Researcher: The target is a dienelactone hydrolase domain-containing protein from Oomycota.

Target sequence: MSSCCPPGSEPARETSSHVGSVKSFGNSNLYVAGPPTAKVGVLAFPDIFGYDSGRSKEDADRLGREEGYAVVIVDAANGDWIDLESDVYSLAGAWLKTKDYDSVVKPRIDDAIAYLKQEAKVESICSYGYCFGGWVGARLSTLDNPVIKGHVSFHPSWVVEQLVNGEGAVEKMTEAIKVPQLLLSASNDPDFVRSGGSVDQILKTNKSIASLSDVVDFEYVVHGWVNRGDLSDAKVKASADEAWERARAFFKSLL

Starting minibinder sequence: MLSVAEQIVLAYFFGGRAPTEEEIERLREKFGDDEDLDLARKMLNAESDEEEKRYVDEFLRRRGR

This is the structural model for those sequences.
Amino acid sequence: MSSCCPPGSEPARETSSHVGSVKSFGNSNLYVAGPPTAKVGVLAFPDIFGYDSGRSKEDADRLGREEGYAVVIVDAANGDWIDLESDVYSLAGAWLKTKDYDSVVKPRIDDAIAYLKQEAKVESICSYGYCFGGWVGARLSTLDNPVIKGHVSFHPSWVVEQLVNGEGAVEKMTEAIKVPQLLLSASNDPDFVRSGGSVDQILKTNKSIASLSDVVDFEYVVHGWVNRGDLSDAKVKASADEAWERARAFFKSLL
Amino acid sequence: MLSVAEQIVLAYFFGGRAPTEEEIERLREKFGDDEDLDLARKMLNAESDEEEKRYVDEFLRRRGR
């Protein structure tokens, strides 16, 4: 049997079954799921492989079907995602440099927000993101007058902020966060995004969001488990189910 | 420019897996010999998730070099 997974982190994988649709809106191609009558919108931020990989579409479909939310997966990289077959170790740095938050990512988020408000006519918006997408939503959470009520990070790559902006940058970003956060961190995610880490401590001192925020460690799984993990492994399955149970409860607490 | 260590860590958390031997060799071709490439091989060959995390933490510490 060939080695199917390196130790430590979940691999990229092909997109799973899905029933939503891609819609052009503004300058974005949005993946849209959930009923047209939804009053709550959810922005979903993909990892670097985009919404055509892993369970990204399946998770959005399930959330839309089971909770009745209008879920939009944001084309945050403007169609320029890393291919599953690509040498991510040689491409990720160059790729990230082309994804300036203000000039590339935020306009794509704005298209998705406009879709939710204008087409889906939702009354409130929350967000979630996997990996890179966790960081995207964290940055969105720092804006004045934020449109989202709160953000969930699955196996968050908030380390992007530190790698780009240096020591202390993640803490500075966390200090600027204005809406509740749920972080669901893998056993091998950096200590600063795990329970008791600097992010957790900073969130707990922010009285406006502390009572609804949390950082939860998942000791039996590795980075990527929620959208890329092998669900035939019982611990992976149970951990992914718990992560979504917590995310759904978090959204309800905001609404 | 990201350092070799920063590129490995970024790609690890973006890709969700340790680098393959082929990926390590492409980095060597691009950047030449570097202590972080030996560390990347240890990461690839780690026997447990705990061991792999220890090597990733070492990359994060090397960021300040």

Modeller: Nothing here is measured in a lab; structures and outcomes alike are computed predictions.

Researcher: Does P19I make the binder less effective at binding the target?

Modeller: Yes, it is predicted to be less effective. Replacing proline with isoleucine should loosen this binder loop, but neither version is placed reliably on the target, so contacts cannot explain the loss. The starting design remains our baseline, the best so far, on which each mutation is made.

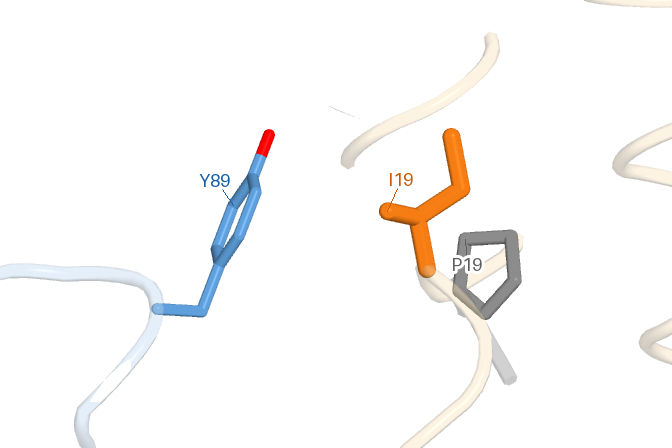
P19I near target Tyr89, with the old binder laid onto the new pose, the old side chain gray, the new one orange and the target blue. Each close-up shows one of several predicted models, with close polar atoms joined by dashes; only those that persist from model to model count as bonds in the text.

Researcher: What's the likely effect of A11Q?

Modeller: A predicted loss in binding, so the baseline stays. Glutamine is longer and more polar than the alanine it replaces in the binder's first helix. With both poses uncertain, the cause is unclear.

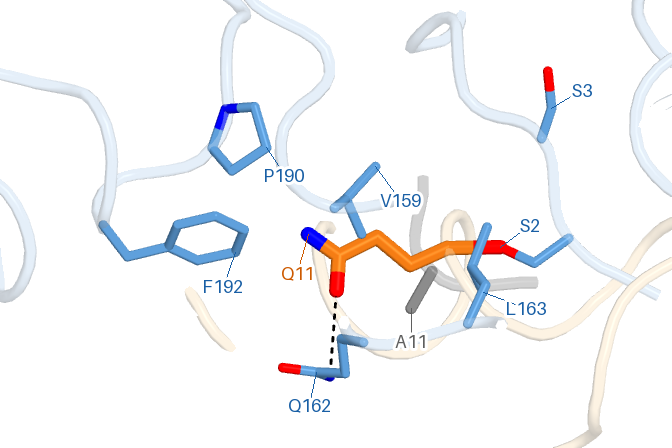
A11Q, with the old binder laid onto the new pose, near target Val159, Gln162, Leu163 and Pro190.

Researcher: Does L10F push affinity up or down?

Modeller: Down, in the prediction, and Leu10 stays. This puts a larger, aromatic side chain on the first helix, but again there is no dependable pose to interpret.

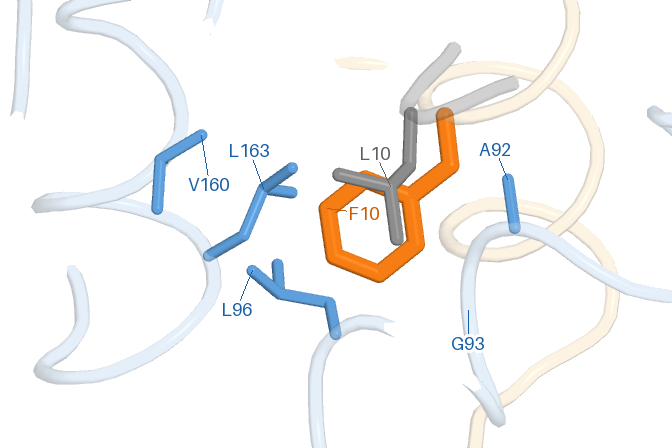
L10F with target Ala92, Gly93, Leu96, Val160 and Leu163.

Researcher: Tell me whether the Q7E design gains or loses affinity.

Modeller: It gains predicted affinity and becomes the baseline. With Gln7 the binder has no reliable placement, whereas Glu7, in the first helix, hydrogen-bonds to the backbone of target Gly93. A carboxylate is a good acceptor for a backbone NH, which may help settle the helix on the target.

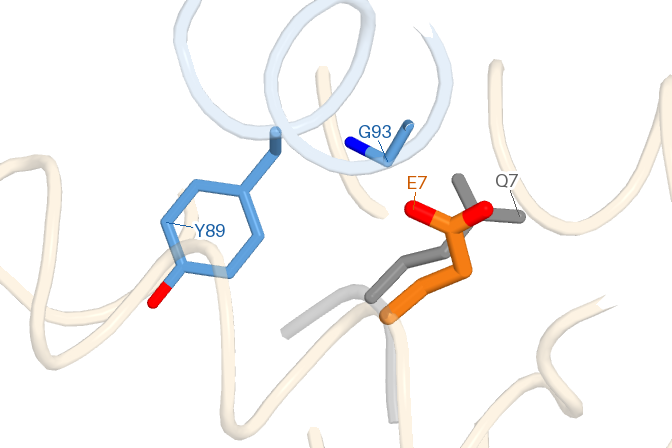
Q7E with target Tyr89 and Gly93.

Researcher: Good or bad for binding: G15L?

Modeller: Good, by a large predicted margin, so it joins Q7E in the baseline. Gly15, at the end of the first helix, only grazes target Glu10, Ile48, Phe49 and Val88. Leucine rests against target Val88 and Tyr89, probably burying hydrophobic surface that glycine cannot cover.

Elsewhere, the backbone of binder Gly16 replaces binder Tyr12 in hydrogen-bonding to target Asn188. Binder Lys30 gains a hydrogen bond to the backbone of target Ser90, and binder Glu23 stops packing against target Asp87.

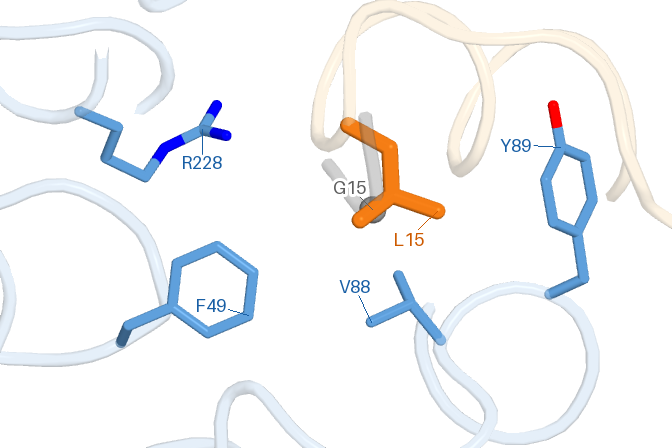
G15L with target Phe49, Val88, Tyr89 and Arg228.

Researcher: Which binds more tightly, the L15W design or the baseline?

Modeller: The baseline, by far, according to the prediction. Tryptophan keeps leucine's contacts with target Val88 and Tyr89, reaches Phe49 and adds a hydrogen bond from its backbone to target Arg228, while binder Val9 loses target Leu163. The bulky ring may shift the helix, so extra local contacts need not mean a better interface. Leu15 stays.

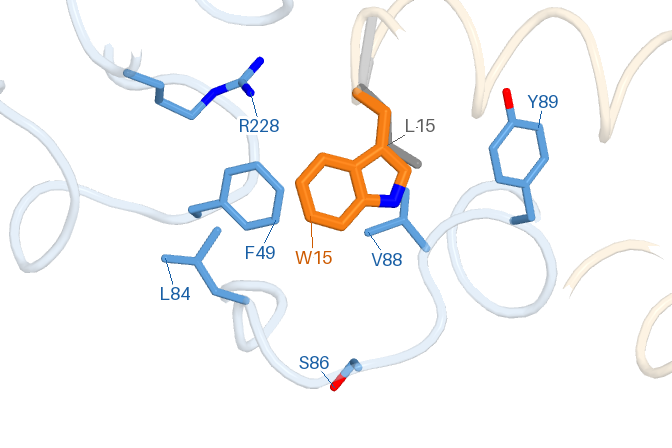
L15W with target Phe49, Val88, Tyr89 and Arg228.

Researcher: Does R17V weaken binding?

Modeller: Yes, predicted binding is much weaker, and the mutation is dropped. Either loop residue hydrogen-bonds through its backbone to target Tyr89. Valine adds contact with target Ser9, while binder Val9 again loses target Leu163. These small changes don't clearly explain the fall; a beta-branched residue may suit the loop poorly.

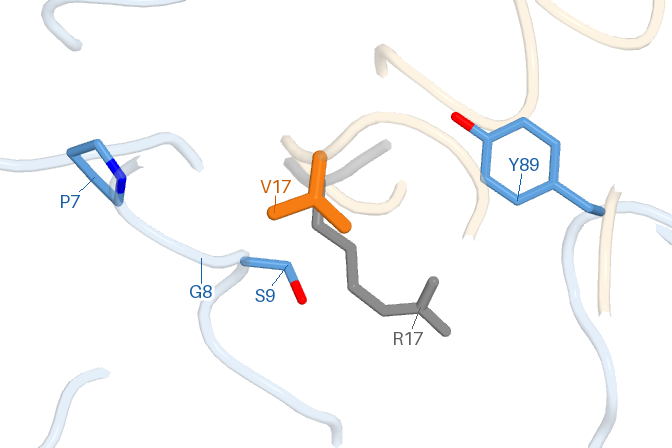
R17V with target Pro7, Gly8, Ser9 and Tyr89.

Researcher: What should we expect from E23F?

Modeller: A large predicted loss, so Glu23 stays. From the binder's second helix, it lies against target Tyr89 and near the similarly charged Asp87. Removing that repulsion sounds helpful, yet with phenylalanine the binder has no reliable pose. Perhaps glutamate supports the binder's own structure, or the ring doesn't fit.

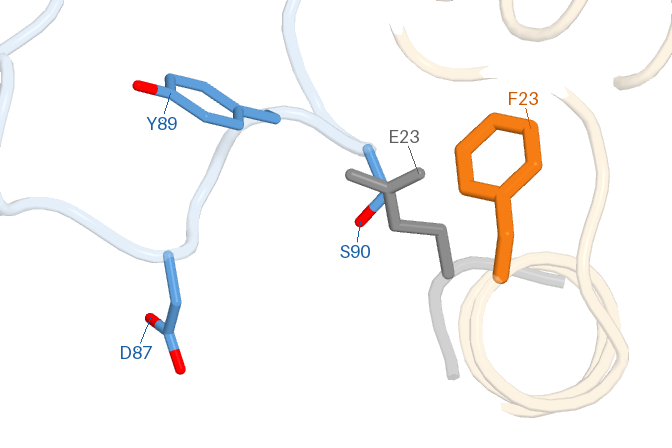
E23F with target Asp87, Tyr89 and Ser90.

Researcher: Would A11L move affinity up or down?

Modeller: Sharply down, as modelled. In the baseline, binder Ala11 nestles against target Val88 and Tyr89; with leucine, the binder's placement becomes uncertain. Since glutamine also fares worse here, I infer that there is room for only a small side chain. Ala11 is kept.

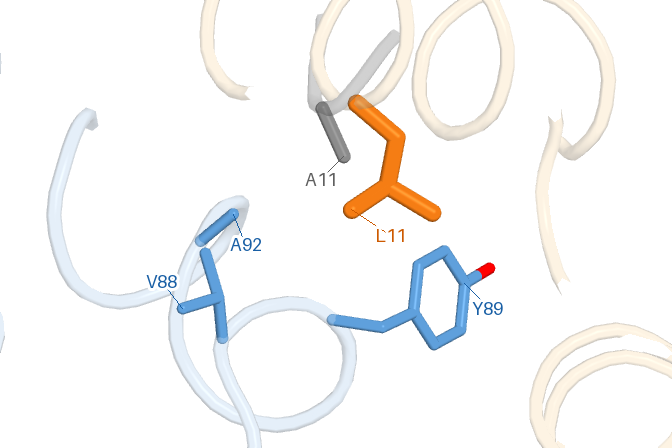
A11L with target Val88, Tyr89 and Ala92.

Researcher: Does the K30S design gain or lose affinity?

Modeller: It loses predicted affinity and is set aside. Lys30 reaches from the second helix to hydrogen-bond with the backbone of target Ser90. Serine, presumably too short, makes no lasting contact. Binder Leu2 and Val9 also lose their packing against target Leu163.

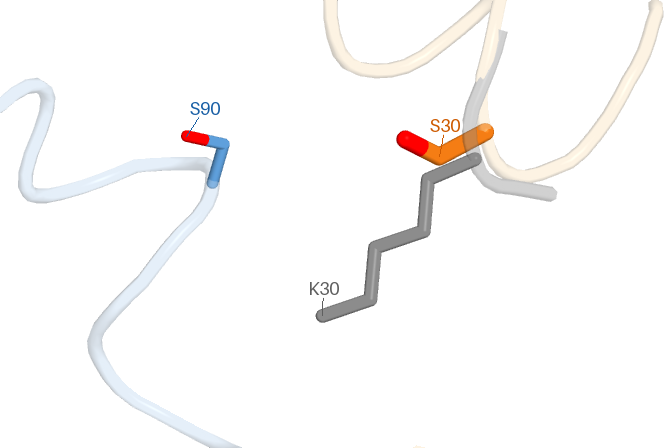
K30S with target Ser90.

Researcher: Is K53D good or bad for binding?

Modeller: Very bad, the prediction says. Lys53, in the fourth helix, lies against target Asn188 and forms a salt bridge with Asp191, despite the target's positive Arg194 nearby. Aspartate keeps no steady contact. Losing the bridge and facing Asp191 with another negative charge probably explains the result. Lys53 stays.

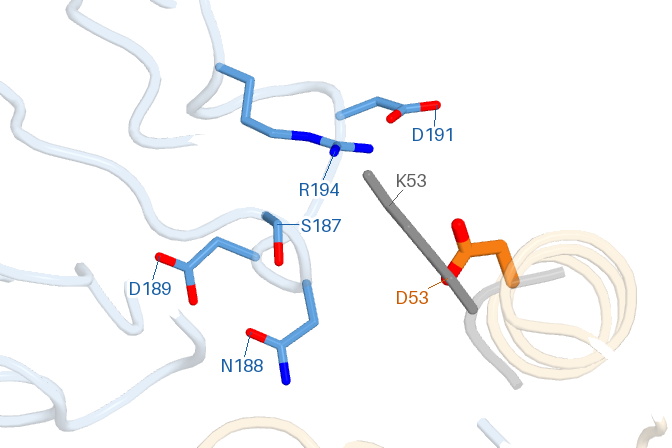
K53D with target Asn188, Asp189, Asp191 and Arg194.

Researcher: Compare the A18V design with the baseline: which binds more tightly?

Modeller: The baseline is predicted to, and it stands. Alanine and valine at this loop position both just brush target Tyr89, so the contacts don't account for the difference.

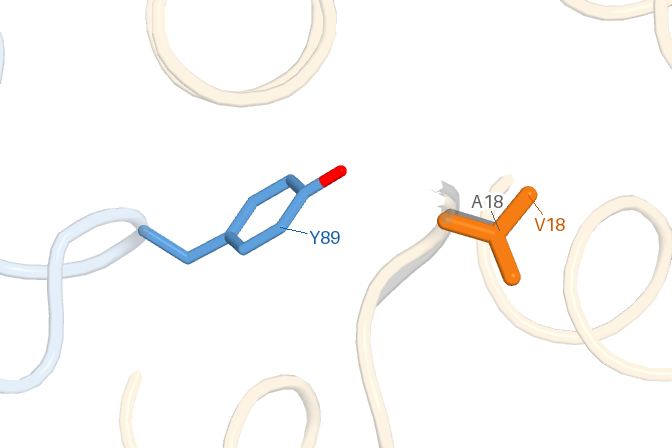
A18V with target Tyr89.

Researcher: Is the binder less effective with L60H?

Modeller: Yes, it is expected to bind less well, so Leu60 stays. Both residues, in the fourth helix, make only glancing contact with target Val159 and Gln162. Histidine is more polar and less helix-favoring, which may matter, but the contacts give no explanation.

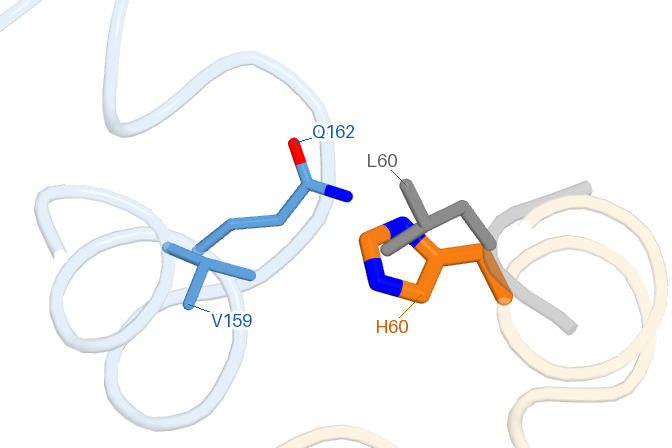
L60H with target Val159 and Gln162.

Researcher: What is L10N likely to do?

Modeller: Cause a large loss in predicted binding. Binder Leu10 sits against a hydrophobic patch of target Ala92, Leu96 and Leu163, whereas asparagine contacts only Gly93. The first helix seems to shift: binder Leu2 and Glu6 leave target Leu163, and binder Phe13 leaves target Asp189. Leu2 now meets target Gly93 and Lys97, and binder Ile8 meets target Tyr89.

A polar amide probably suits that patch poorly. Together with L10F, this suggests that leucine's shape matters as well as its hydrophobicity. Leu10 stays.

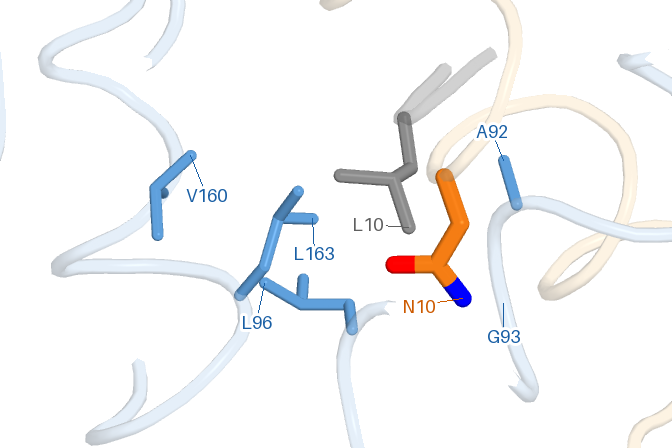
L10N with target Ala92, Gly93, Leu96 and Leu163.

Researcher: I'd welcome your opinion on whether A18F raises or lowers affinity.

Modeller: It lowers predicted affinity greatly, so Ala18 stays. Like alanine, the ring only skims target Tyr89. Binder Leu2 loses target Leu163, and binder Lys53 and Asp57 move away from the like charges of target Arg194 and Asp191, respectively. With valine also worse, extra bulk may disturb this loop, though the local contacts don't show how.

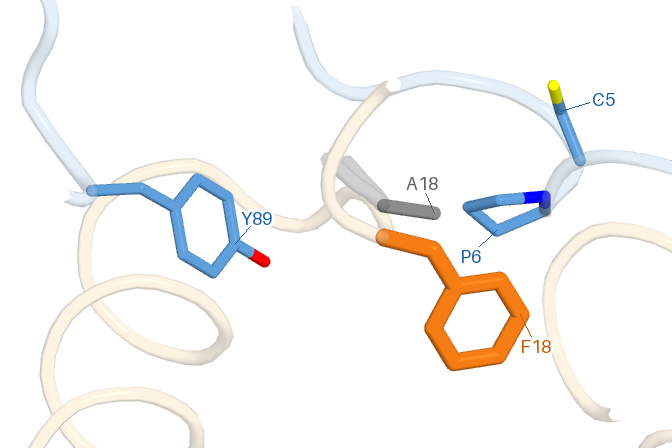
A18F with target Cys5, Pro6 and Tyr89.

Researcher: Is affinity gained or lost with F13D?

Modeller: Gained, by a large predicted margin, and this design becomes the baseline. Phe13, in the first helix, lies against target Val159, Asp189 and Pro190, with its backbone hydrogen-bonded to Ser157 and His223. Aspartate keeps the Val159 contact and the His223 bond, and now packs against Ser157 and hydrogen-bonds to it through its side chain. That polar fit may outweigh sitting near the target's negative Asp189.

The fourth helix may contribute too: binder Lys53 gains contact with target Ser187, and binder Asp57 packs against target Asp191 and hydrogen-bonds to its backbone. Binder Val9 loses target Leu163 here as well, so that loss alone is a poor explanation for the earlier setbacks.

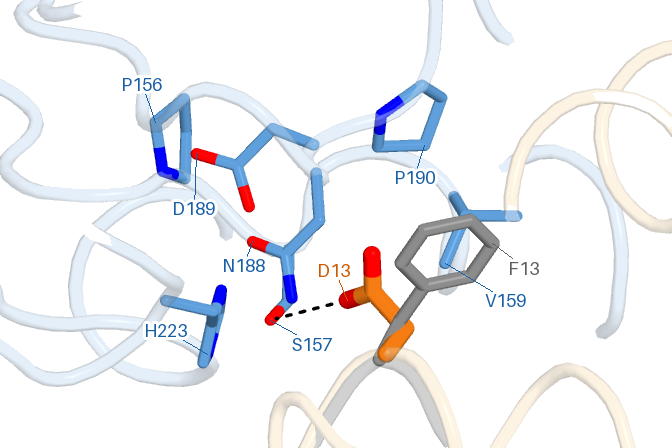
F13D with target Ser157, Val159, Asp189, Pro190 and His223.

Researcher: Which design is best overall?

Modeller: The one carrying Q7E, G15L and F13D. It has a confidently modelled interface and is predicted to bind far better than the start.

Final sequence: MLSVAEEIVLAYDFLGRAPTEEEIERLREKFGDDEDLDLARKMLNAESDEEEKRYVDEFLRRRGR

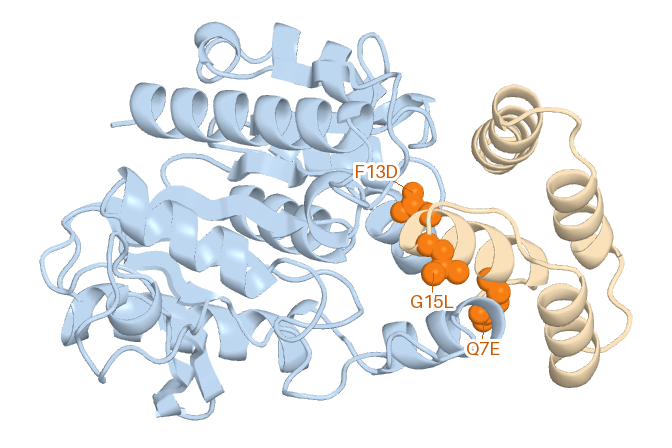
The final complex, with the target pale blue, the binder pale orange and the Q7E, F13D and G15L side chains as orange spheres.

Researcher: What does this target want from a binder?

Modeller: The predictions favor a first helix with well-fitted hydrophobic residues: leucine at 10 against target Ala92, Leu96 and Leu163, and alanine at 11 and leucine at 15 against target Val88 and Tyr89. Binder Phe14 sits among target Ile48, Trp95, Phe132 and Val160, though no mutation tests it. Beside these, they favor carboxylates that hydrogen-bond, binder Glu7 to the backbone of target Gly93 and binder Asp13 to target Ser157.

On the flanks, they favor long, positive side chains, with binder Lys30 reaching target Ser90 and binder Lys53 pairing with target Asp191. Binder Arg26 and Arg61, both untested, form salt bridges with target Asp87 and Asp191, respectively.

They disfavor larger residues at binder positions 11 and 18, tryptophan at 15, phenylalanine or asparagine at 10, a short side chain at 30 and charge reversal at 53. They also favor keeping binder Arg17, Pro19, Glu23 and Leu60 over the replacements tried. A nearby like charge is not enough reason to change a residue, since Asp13, Glu23 and Lys53 each have one in the best predicted design.